Tuning a minibinder against a phage XkdN-like protein

The target is a phage XkdN-like protein from Negativicutes.

Target sequence: MNLAEALLAADAGKVMKKATKDFEVKRLSGIIGEPFLLHLCQIPSRRVREIQDGAVKFDRNNKPVGADTYKLQIMLLVDGITNKDFDNREVLKHYGAGTRKDLFEKLFNAGEIADIAEQITELCGFGGEQGAAKVEEVKN

Starting binder sequence: NKMTREERITAERNRSDYQALADERLRLSQEAKRAGDSEAAAGYKGEHIAYRLIVQRIESDLRAAA

Predicted complex (target, then binder):
């Protein structure tokens, strides 16, 4: 059986499934009195490369020579958090935020931003199989 | 597009080096967190993420050139 025949026989939904996970921001859960859950999703590889190119400088030999690690992290959050609640204009207005980026910077502290960005990075690097198994085991 | 032999050797070496750096930064982040130094832990995790994404990019380039 060739690859084209295998792809035609396969369930497209399973083949194209994006890696996702929920992530609780425990500090905010305590404030609102119920679980504050982020819906995280892998970012397409082309988009991740665009984010890197905007935050990491490479020399002529394709070696990194500098990185704006905060910009990298926050842009991962902007693309990797899928909860539509953060697009709600009344929510944005309530927190004085002009964009999703502004809102995330107001809602999350540095440690939370780093933790969320790490989880999104894991989703992007391993796809569904290894990343999903790791997430279920750790439960943080 | 195909990658030259020299480019592949360099990419594989860089992948290994950046993976080691990513692992070190994650370890340092975990140590800082256990010591209660939340600011240092976040900083090291940011560096871990930067190195980890570089590794993922190199792996993607190697797969595309295979």

Every structure and binding outcome described here is predicted by computation, and none has been measured.

1. What does R52I do to the starting design, our first reference? In the binder's second helix, R52 rests against target T121. The candidate ranks about the same, so the reference stays. The isoleucine meets target F126 instead, while neighboring binder L53 trades its packing against target Q52, L76 and T121 for V48. Gains and losses across the interface may roughly cancel.

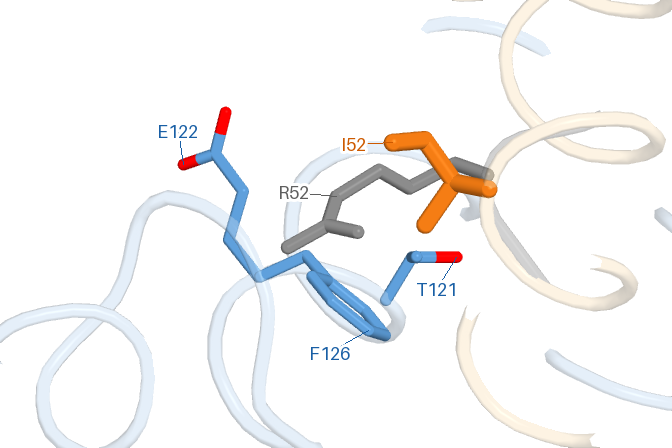
R52I beside target T121, E122 and F126, with the old side chain in gray, the new one in orange and target residues in blue. Only one of the repeated predictions is pictured each time, with dashes for its possible hydrogen bonds; some don't hold up in repeat predictions, and the text doesn't count them.

2. How does R57Y fare? Binder R57, also in the second helix, forms a salt bridge with target D53 and lies against target Q52 and the like-charged R49. The candidate ranks far worse and is dropped. It cannot be placed on the target with confidence, so its contacts are unknown. Losing the salt bridge and introducing a rigid ring could both contribute.

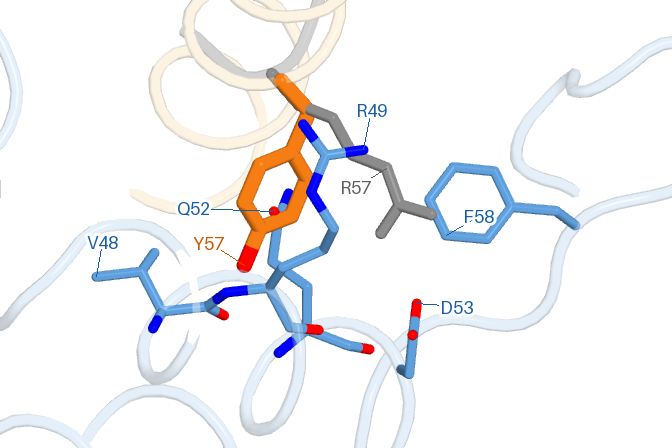
R57Y laid onto the reference pose, with target V48, R49, Q52, D53 and F58.

3. What follows from N14D, in the first helix, where binder N14 only grazes K63 in a target loop? The mutation is predicted to strengthen binding, and this candidate becomes the reference. D14 forms a salt bridge with K63, although binder R52 loses its packing against target T121. Adding a complementary charge with almost no change in shape probably accounts for the gain in this design.

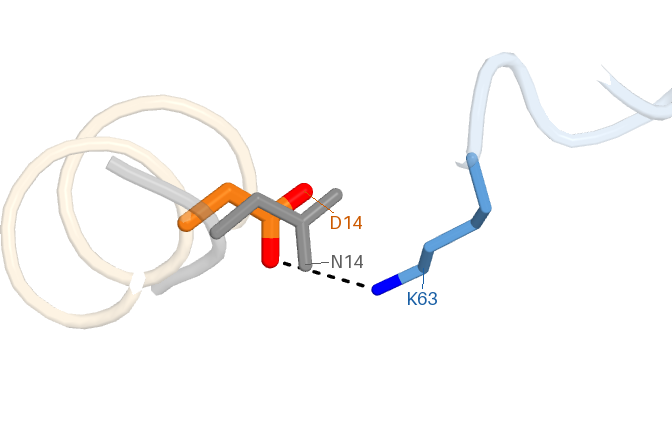
N14D beside target K63.

4. What happens with E47D + Q56N + S60P, all in the second helix? Binder Q56 hydrogen bonds to the backbone of target T121 and touches G125, while binder E47 and S60 just brush target T69 and R49, respectively. The candidate ranks far worse and is set aside. The binder shifts, N56 meets target F126 without the hydrogen bond, P60 has no stable contact, and D47 remains marginal. A shorter reach at 56 or a helix disturbed by proline could be responsible, but E47D cannot be excluded.

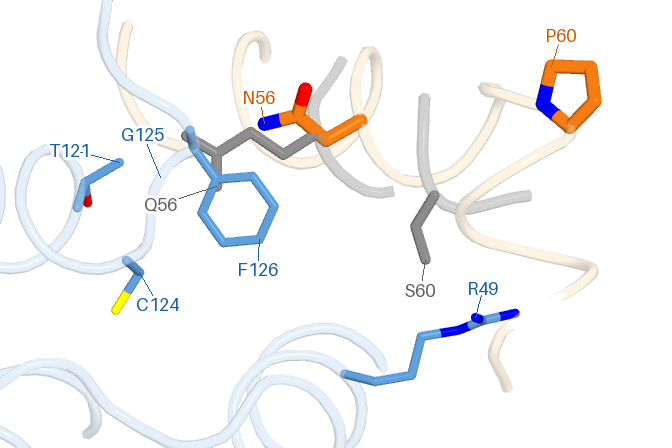
Q56N + S60P with target R49, T121, C124, G125 and F126.

5. How does I49V + Q56L + R57Q compare? Binder I49, in the second helix, sits against target A117 and E118, while Q56 bonds to the target's T121 backbone and R57 pairs with its D53. This candidate is expected to be a far weaker binder and is not kept. V49 retains only target E118, L56 only G125, and Q57 only R49. Packing, a hydrogen bond and a salt bridge disappear together, so the cost cannot be assigned to one mutation.

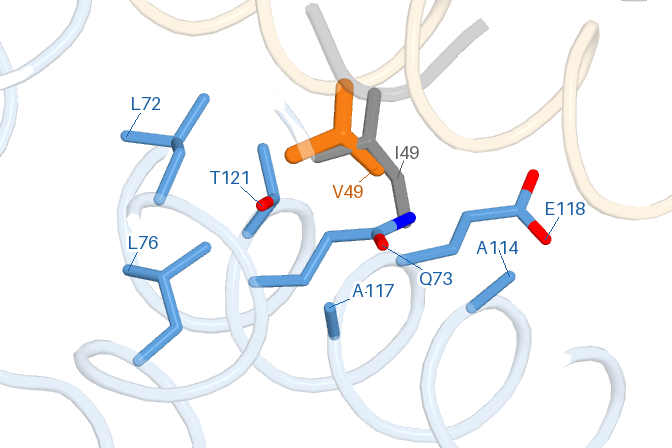
I49V among target L72, Q73, L76, A114, A117, E118 and T121.

6. What about Q30M + A42I + I49T? Binder Q30, in the first helix, has no lasting target contact. In the second, A42 touches target A110, and I49 touches target A117 and E118. The candidate ranks far worse, leaving the reference in place. No reliable binding arrangement emerges. A smaller, polar threonine at a packing position is a plausible cause, though the three mutations are not separated here.

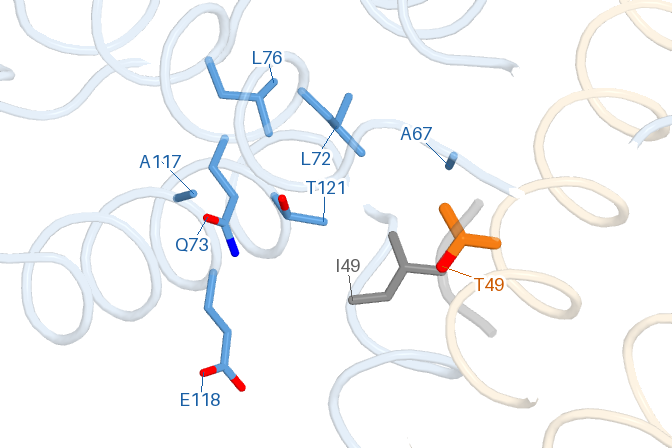
I49T with target A67, L72, Q73, L76, A117, E118 and T121.

7. Does L26Q change the ranking? Binder L26, in the first helix, scarcely reaches target E118. The ranking is essentially unchanged, and the reference keeps leucine. Q26 does gain a hydrogen bond to E118. At the edge of an interface, such a bond may be worth little more than the bonds to water that it replaces.

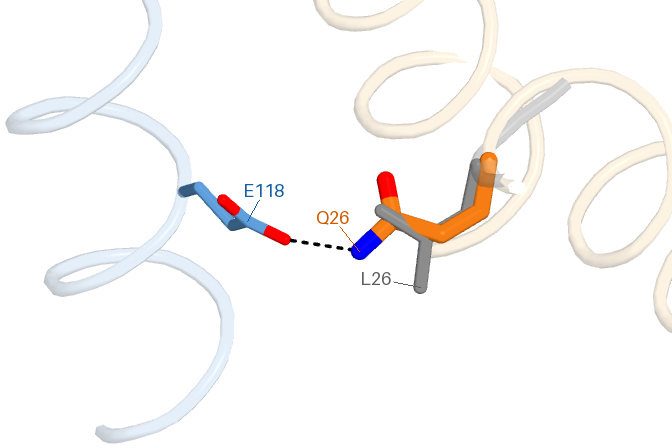
L26Q beside target E118.

8. What is the effect of Q56E? Binder Q56 lies against target G125 and hydrogen bonds to the T121 backbone. The mutation is predicted to weaken binding greatly and is discarded. E56 touches target F126 instead, and binder L53 loses its packing against target Q52. Glutamate resembles glutamine in size but cannot ordinarily donate a hydrogen bond to a backbone carbonyl, which likely matters here. Its charge may also suit this acidic target helix poorly.

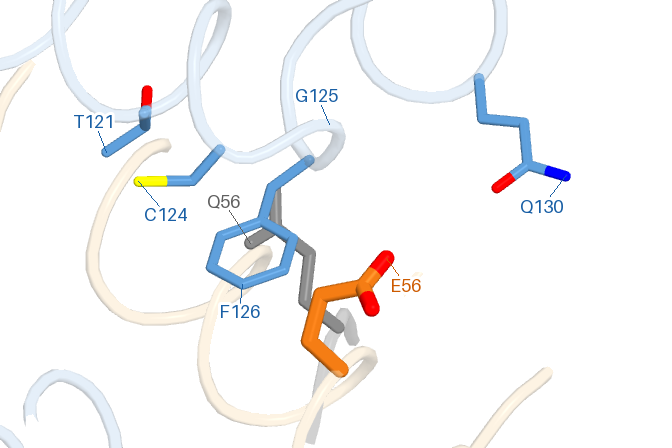
Q56E with target T121, C124, G125, F126 and Q130.

9. How does E47A fare, given that binder E47 makes only glancing contact with target T69? The candidate ranks far worse, so glutamate stays. A47 makes the same faint contact, and the interface contacts do not explain the result. Glutamate might have a role within the binder itself, but that is conjecture.

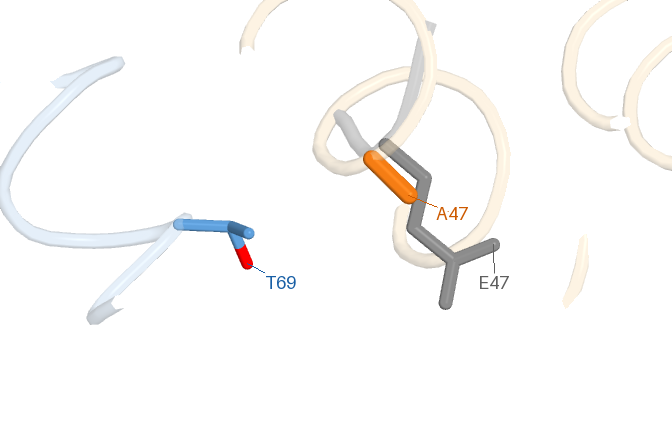
E47A beside target T69.

10. What does A50F do? Binder A50, in the second helix, is just within reach of target T69 and L72. The candidate is predicted to bind better and becomes the reference, carrying N14D with it. F50 nestles against target V56, P64, A67 and L72. The ring probably fills a hydrophobic hollow that alanine leaves open, shielding more nonpolar surface from water.

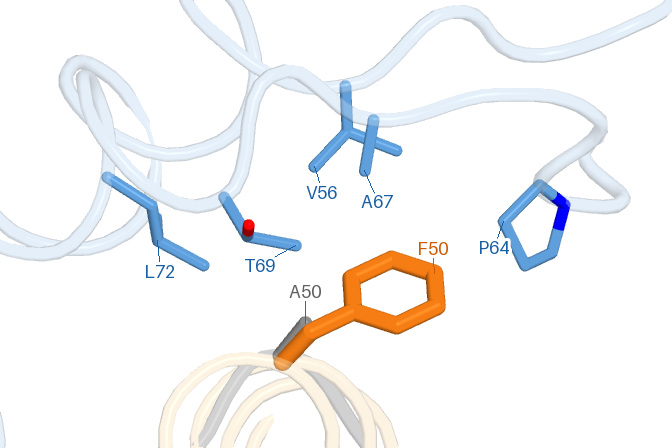
A50F among target V56, P64, A67, T69 and L72.

11. Where does R52Y rank? In the present reference, binder R52 forms a salt bridge with target E122. The candidate ranks far worse and is dropped. Y52 leans on target T121, the salt bridge is gone, and binder Q56 loses its hydrogen bond to the T121 backbone. Since isoleucine is tolerated at 52 in the starting design, the ring's disturbance of that bond may matter more than the missing charge.

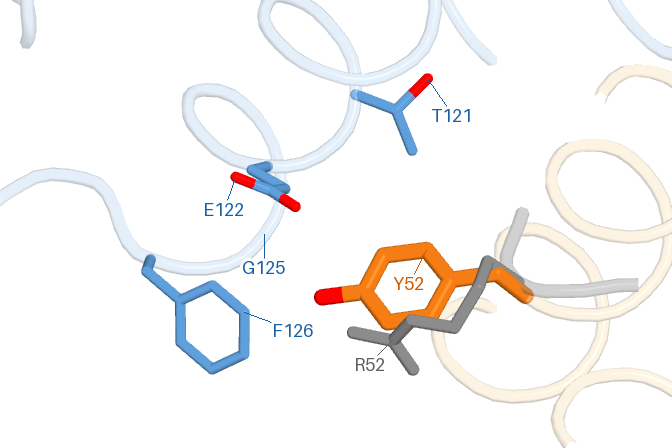
R52Y with target T121, E122, G125 and F126.

12. What comes of A42K + K45R + L53N, along the second helix? Binder A42 touches target A110, and binder K45 lies against target A114 while forming salt bridges with D115 and E118. Binder L53 contacts target L72, L76 and T121 and has a backbone hydrogen bond to Q52. The candidate is predicted to bind far worse and is not adopted. Its placement is too uncertain to read contacts from. Polar asparagine facing two leucines is a likely liability, though either other mutation could contribute.

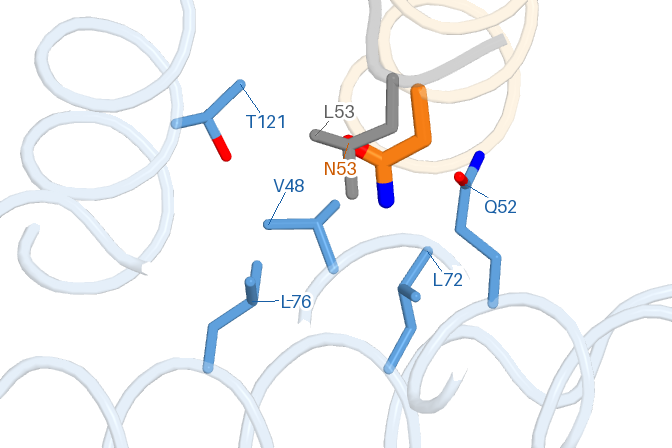
L53N laid onto the reference pose, with target V48, Q52, L72, L76 and T121.

13. How does L26K compare, where binder L26 only skims target E118? The candidate ranks about level with the reference, which is retained. K26 forms a salt bridge with E118, and binder R57 gains packing against target Q52. As with glutamine here, an added polar contact seems to offer little, perhaps because target E118 already pairs with binder K45.

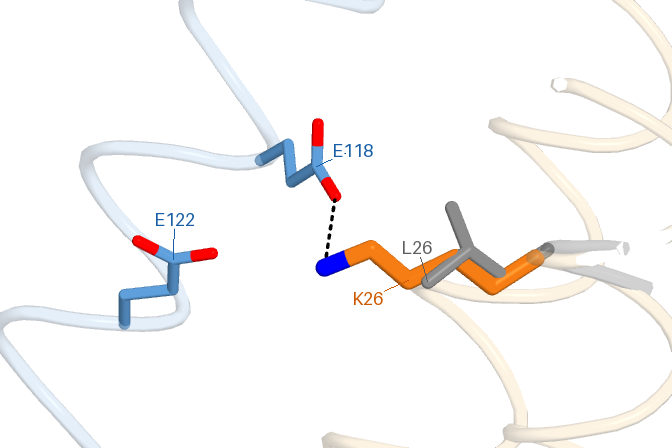
L26K beside target E118 and E122.

14. What happens with L26K + A42I + H48Y? Binder A42 rests on target A110, while L26 and the second helix's H48 each graze target E118. The candidate is expected to be a stronger binder, and all three mutations enter the reference. K26 pairs with target E118, I42 covers target A110 and G111, and Y48 lies against E118 while hydrogen bonding to target E122. Since L26K alone changes little, the added contacts at 42, 48 or both probably supply the gain, but their shares are unknown.

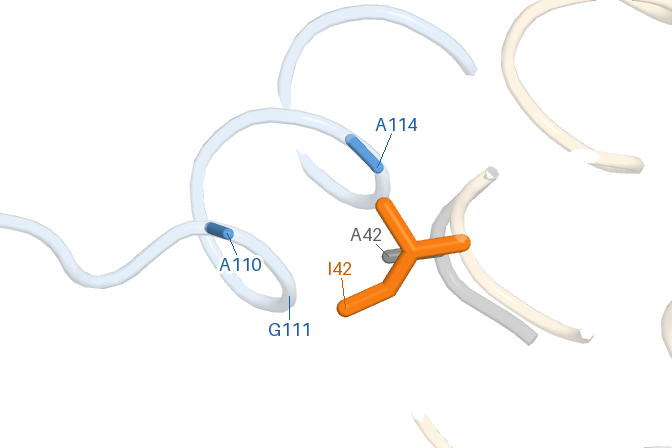
A42I with target A110, G111 and A114.

15. What is the effect of R57M? Binder R57 now lies along target R49, Q52 and F58, with a hydrogen bond to Q52 and a salt bridge to D53. The mutation is predicted to weaken binding, so arginine stays. M57 keeps only the F58 contact, and binder I54 loses its own contact with that residue. Together with the tyrosine result, this suggests that arginine's polar bonds outweigh any repulsion from target R49.

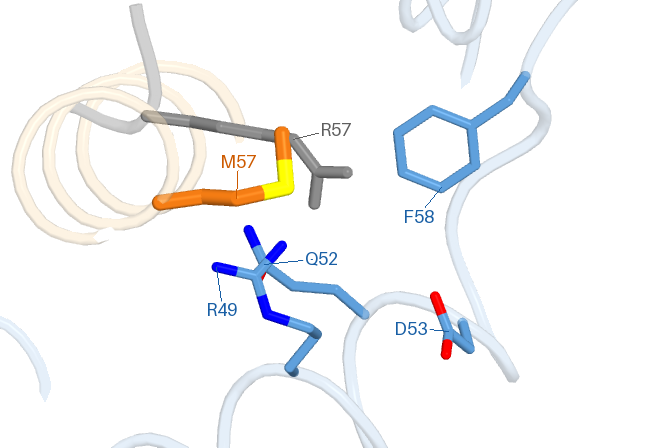
R57M with target R49, Q52, D53 and F58.

16. How does K26Q fare, replacing the binder lysine that pairs with target E118? Predicted binding is about the same, and the reference keeps K26. Q26 hardly contacts E118, so the salt bridge goes at no evident cost. Leucine, glutamine and lysine all appear acceptable at this peripheral position.

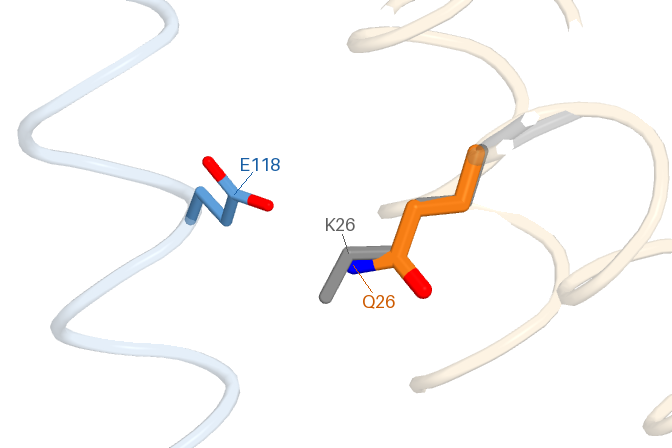
K26Q beside target E118.

17. What does L53S do? Binder L53 fits against target Q52, L76 and T121 and makes a backbone hydrogen bond to Q52. The candidate ranks far worse and is set aside. S53 preserves both interactions with Q52 but loses L76 and T121, and binder F50 loses target L72. Serine is probably too small and polar to fill this part of the interface.

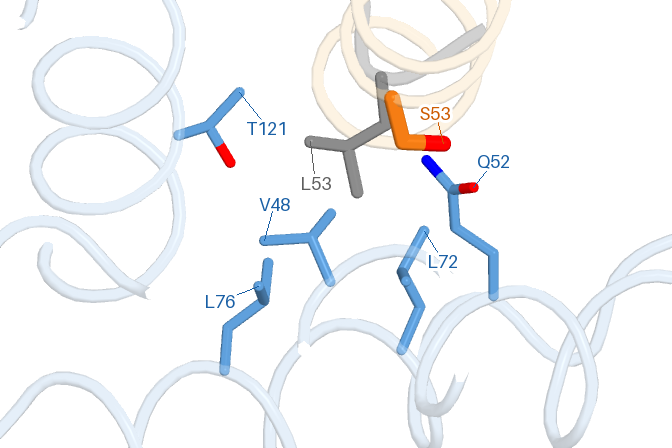
L53S among target V48, Q52, L72, L76 and T121.

18. And what of L53R, replacing the same binder leucine between target Q52, L76 and T121? This candidate is expected to be a far weaker binder, and the reference holds. The prediction yields no dependable pose. With serine also ranking poorly, length alone seems no remedy: the site probably needs a nonpolar side chain of suitable size.

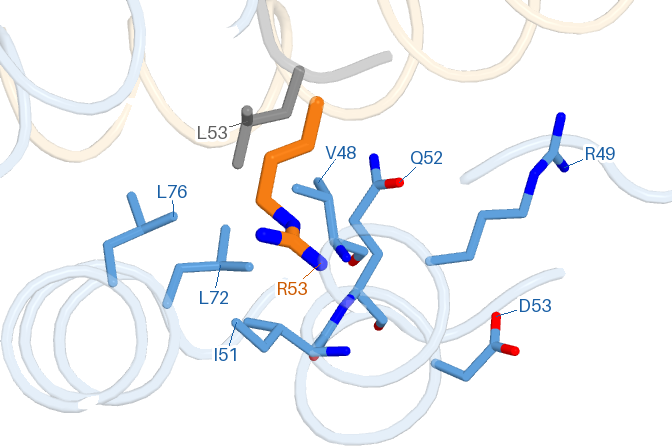
L53R laid onto the reference pose, with target V48, R49, I51, Q52, D53, L72 and L76.

19. What follows from D14N, which restores the original residue where binder D14 pairs with target K63? The candidate ranks about the same, so D14 remains. N14 has no persistent target contact, while binder L53 regains target L72. The salt bridge that seems useful in candidate 3 may count for less now that the interface has grown elsewhere.

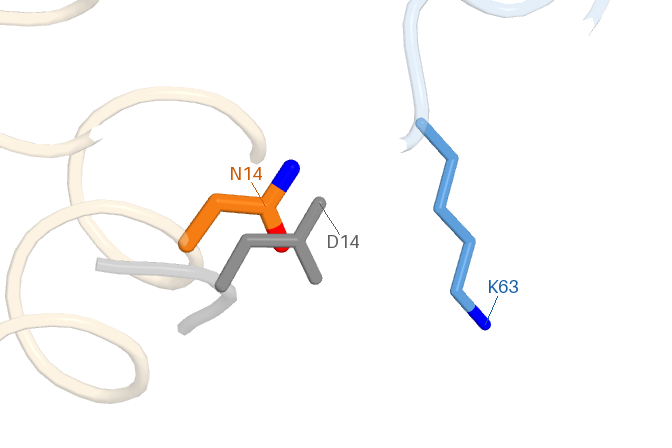
D14N beside target K63.

The best design overall is candidate 14, which carries N14D + L26K + A42I + H48Y + A50F. It ranks far better than the starting design, and its interface is predicted with confidence.

Final binder sequence: NKMTREERITAERDRSDYQALADERKRLSQEAKRAGDSEAAIGYKGEYIFYRLIVQRIESDLRAAA

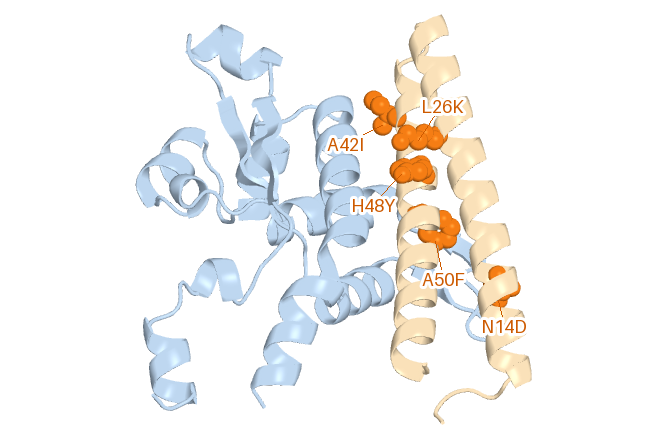
The whole final complex, with the target in pale blue, the binder in pale orange and side chains that differ from the start as orange spheres.

The predictions favor a binder whose second helix presents a hydrophobic center flanked by specific polar contacts. In that center, they favor phenylalanine at 50 against target V56, P64, A67 and L72, and leucine at 53 against target L76 and T121. Binder I49 packs alongside, although its replacements appear only in combinations. On the polar side, binder 56 does best as glutamine, bonding to the target's T121 backbone, and 57 as arginine, reaching target Q52 and D53.

Around these, binder K45 meets target D115 and E118, and binder D61 meets target R49, though neither is tested alone. Binder I42 and Y48 are favored as part of a combination, an acid at 14 helps in some settings, and position 26 is permissive. The predictions argue against polar or charged residues at 53, an acid at 56, tyrosine at 52, and giving up arginine at 57. They also favor keeping binder E47, even though its contacts with the target do not reveal why.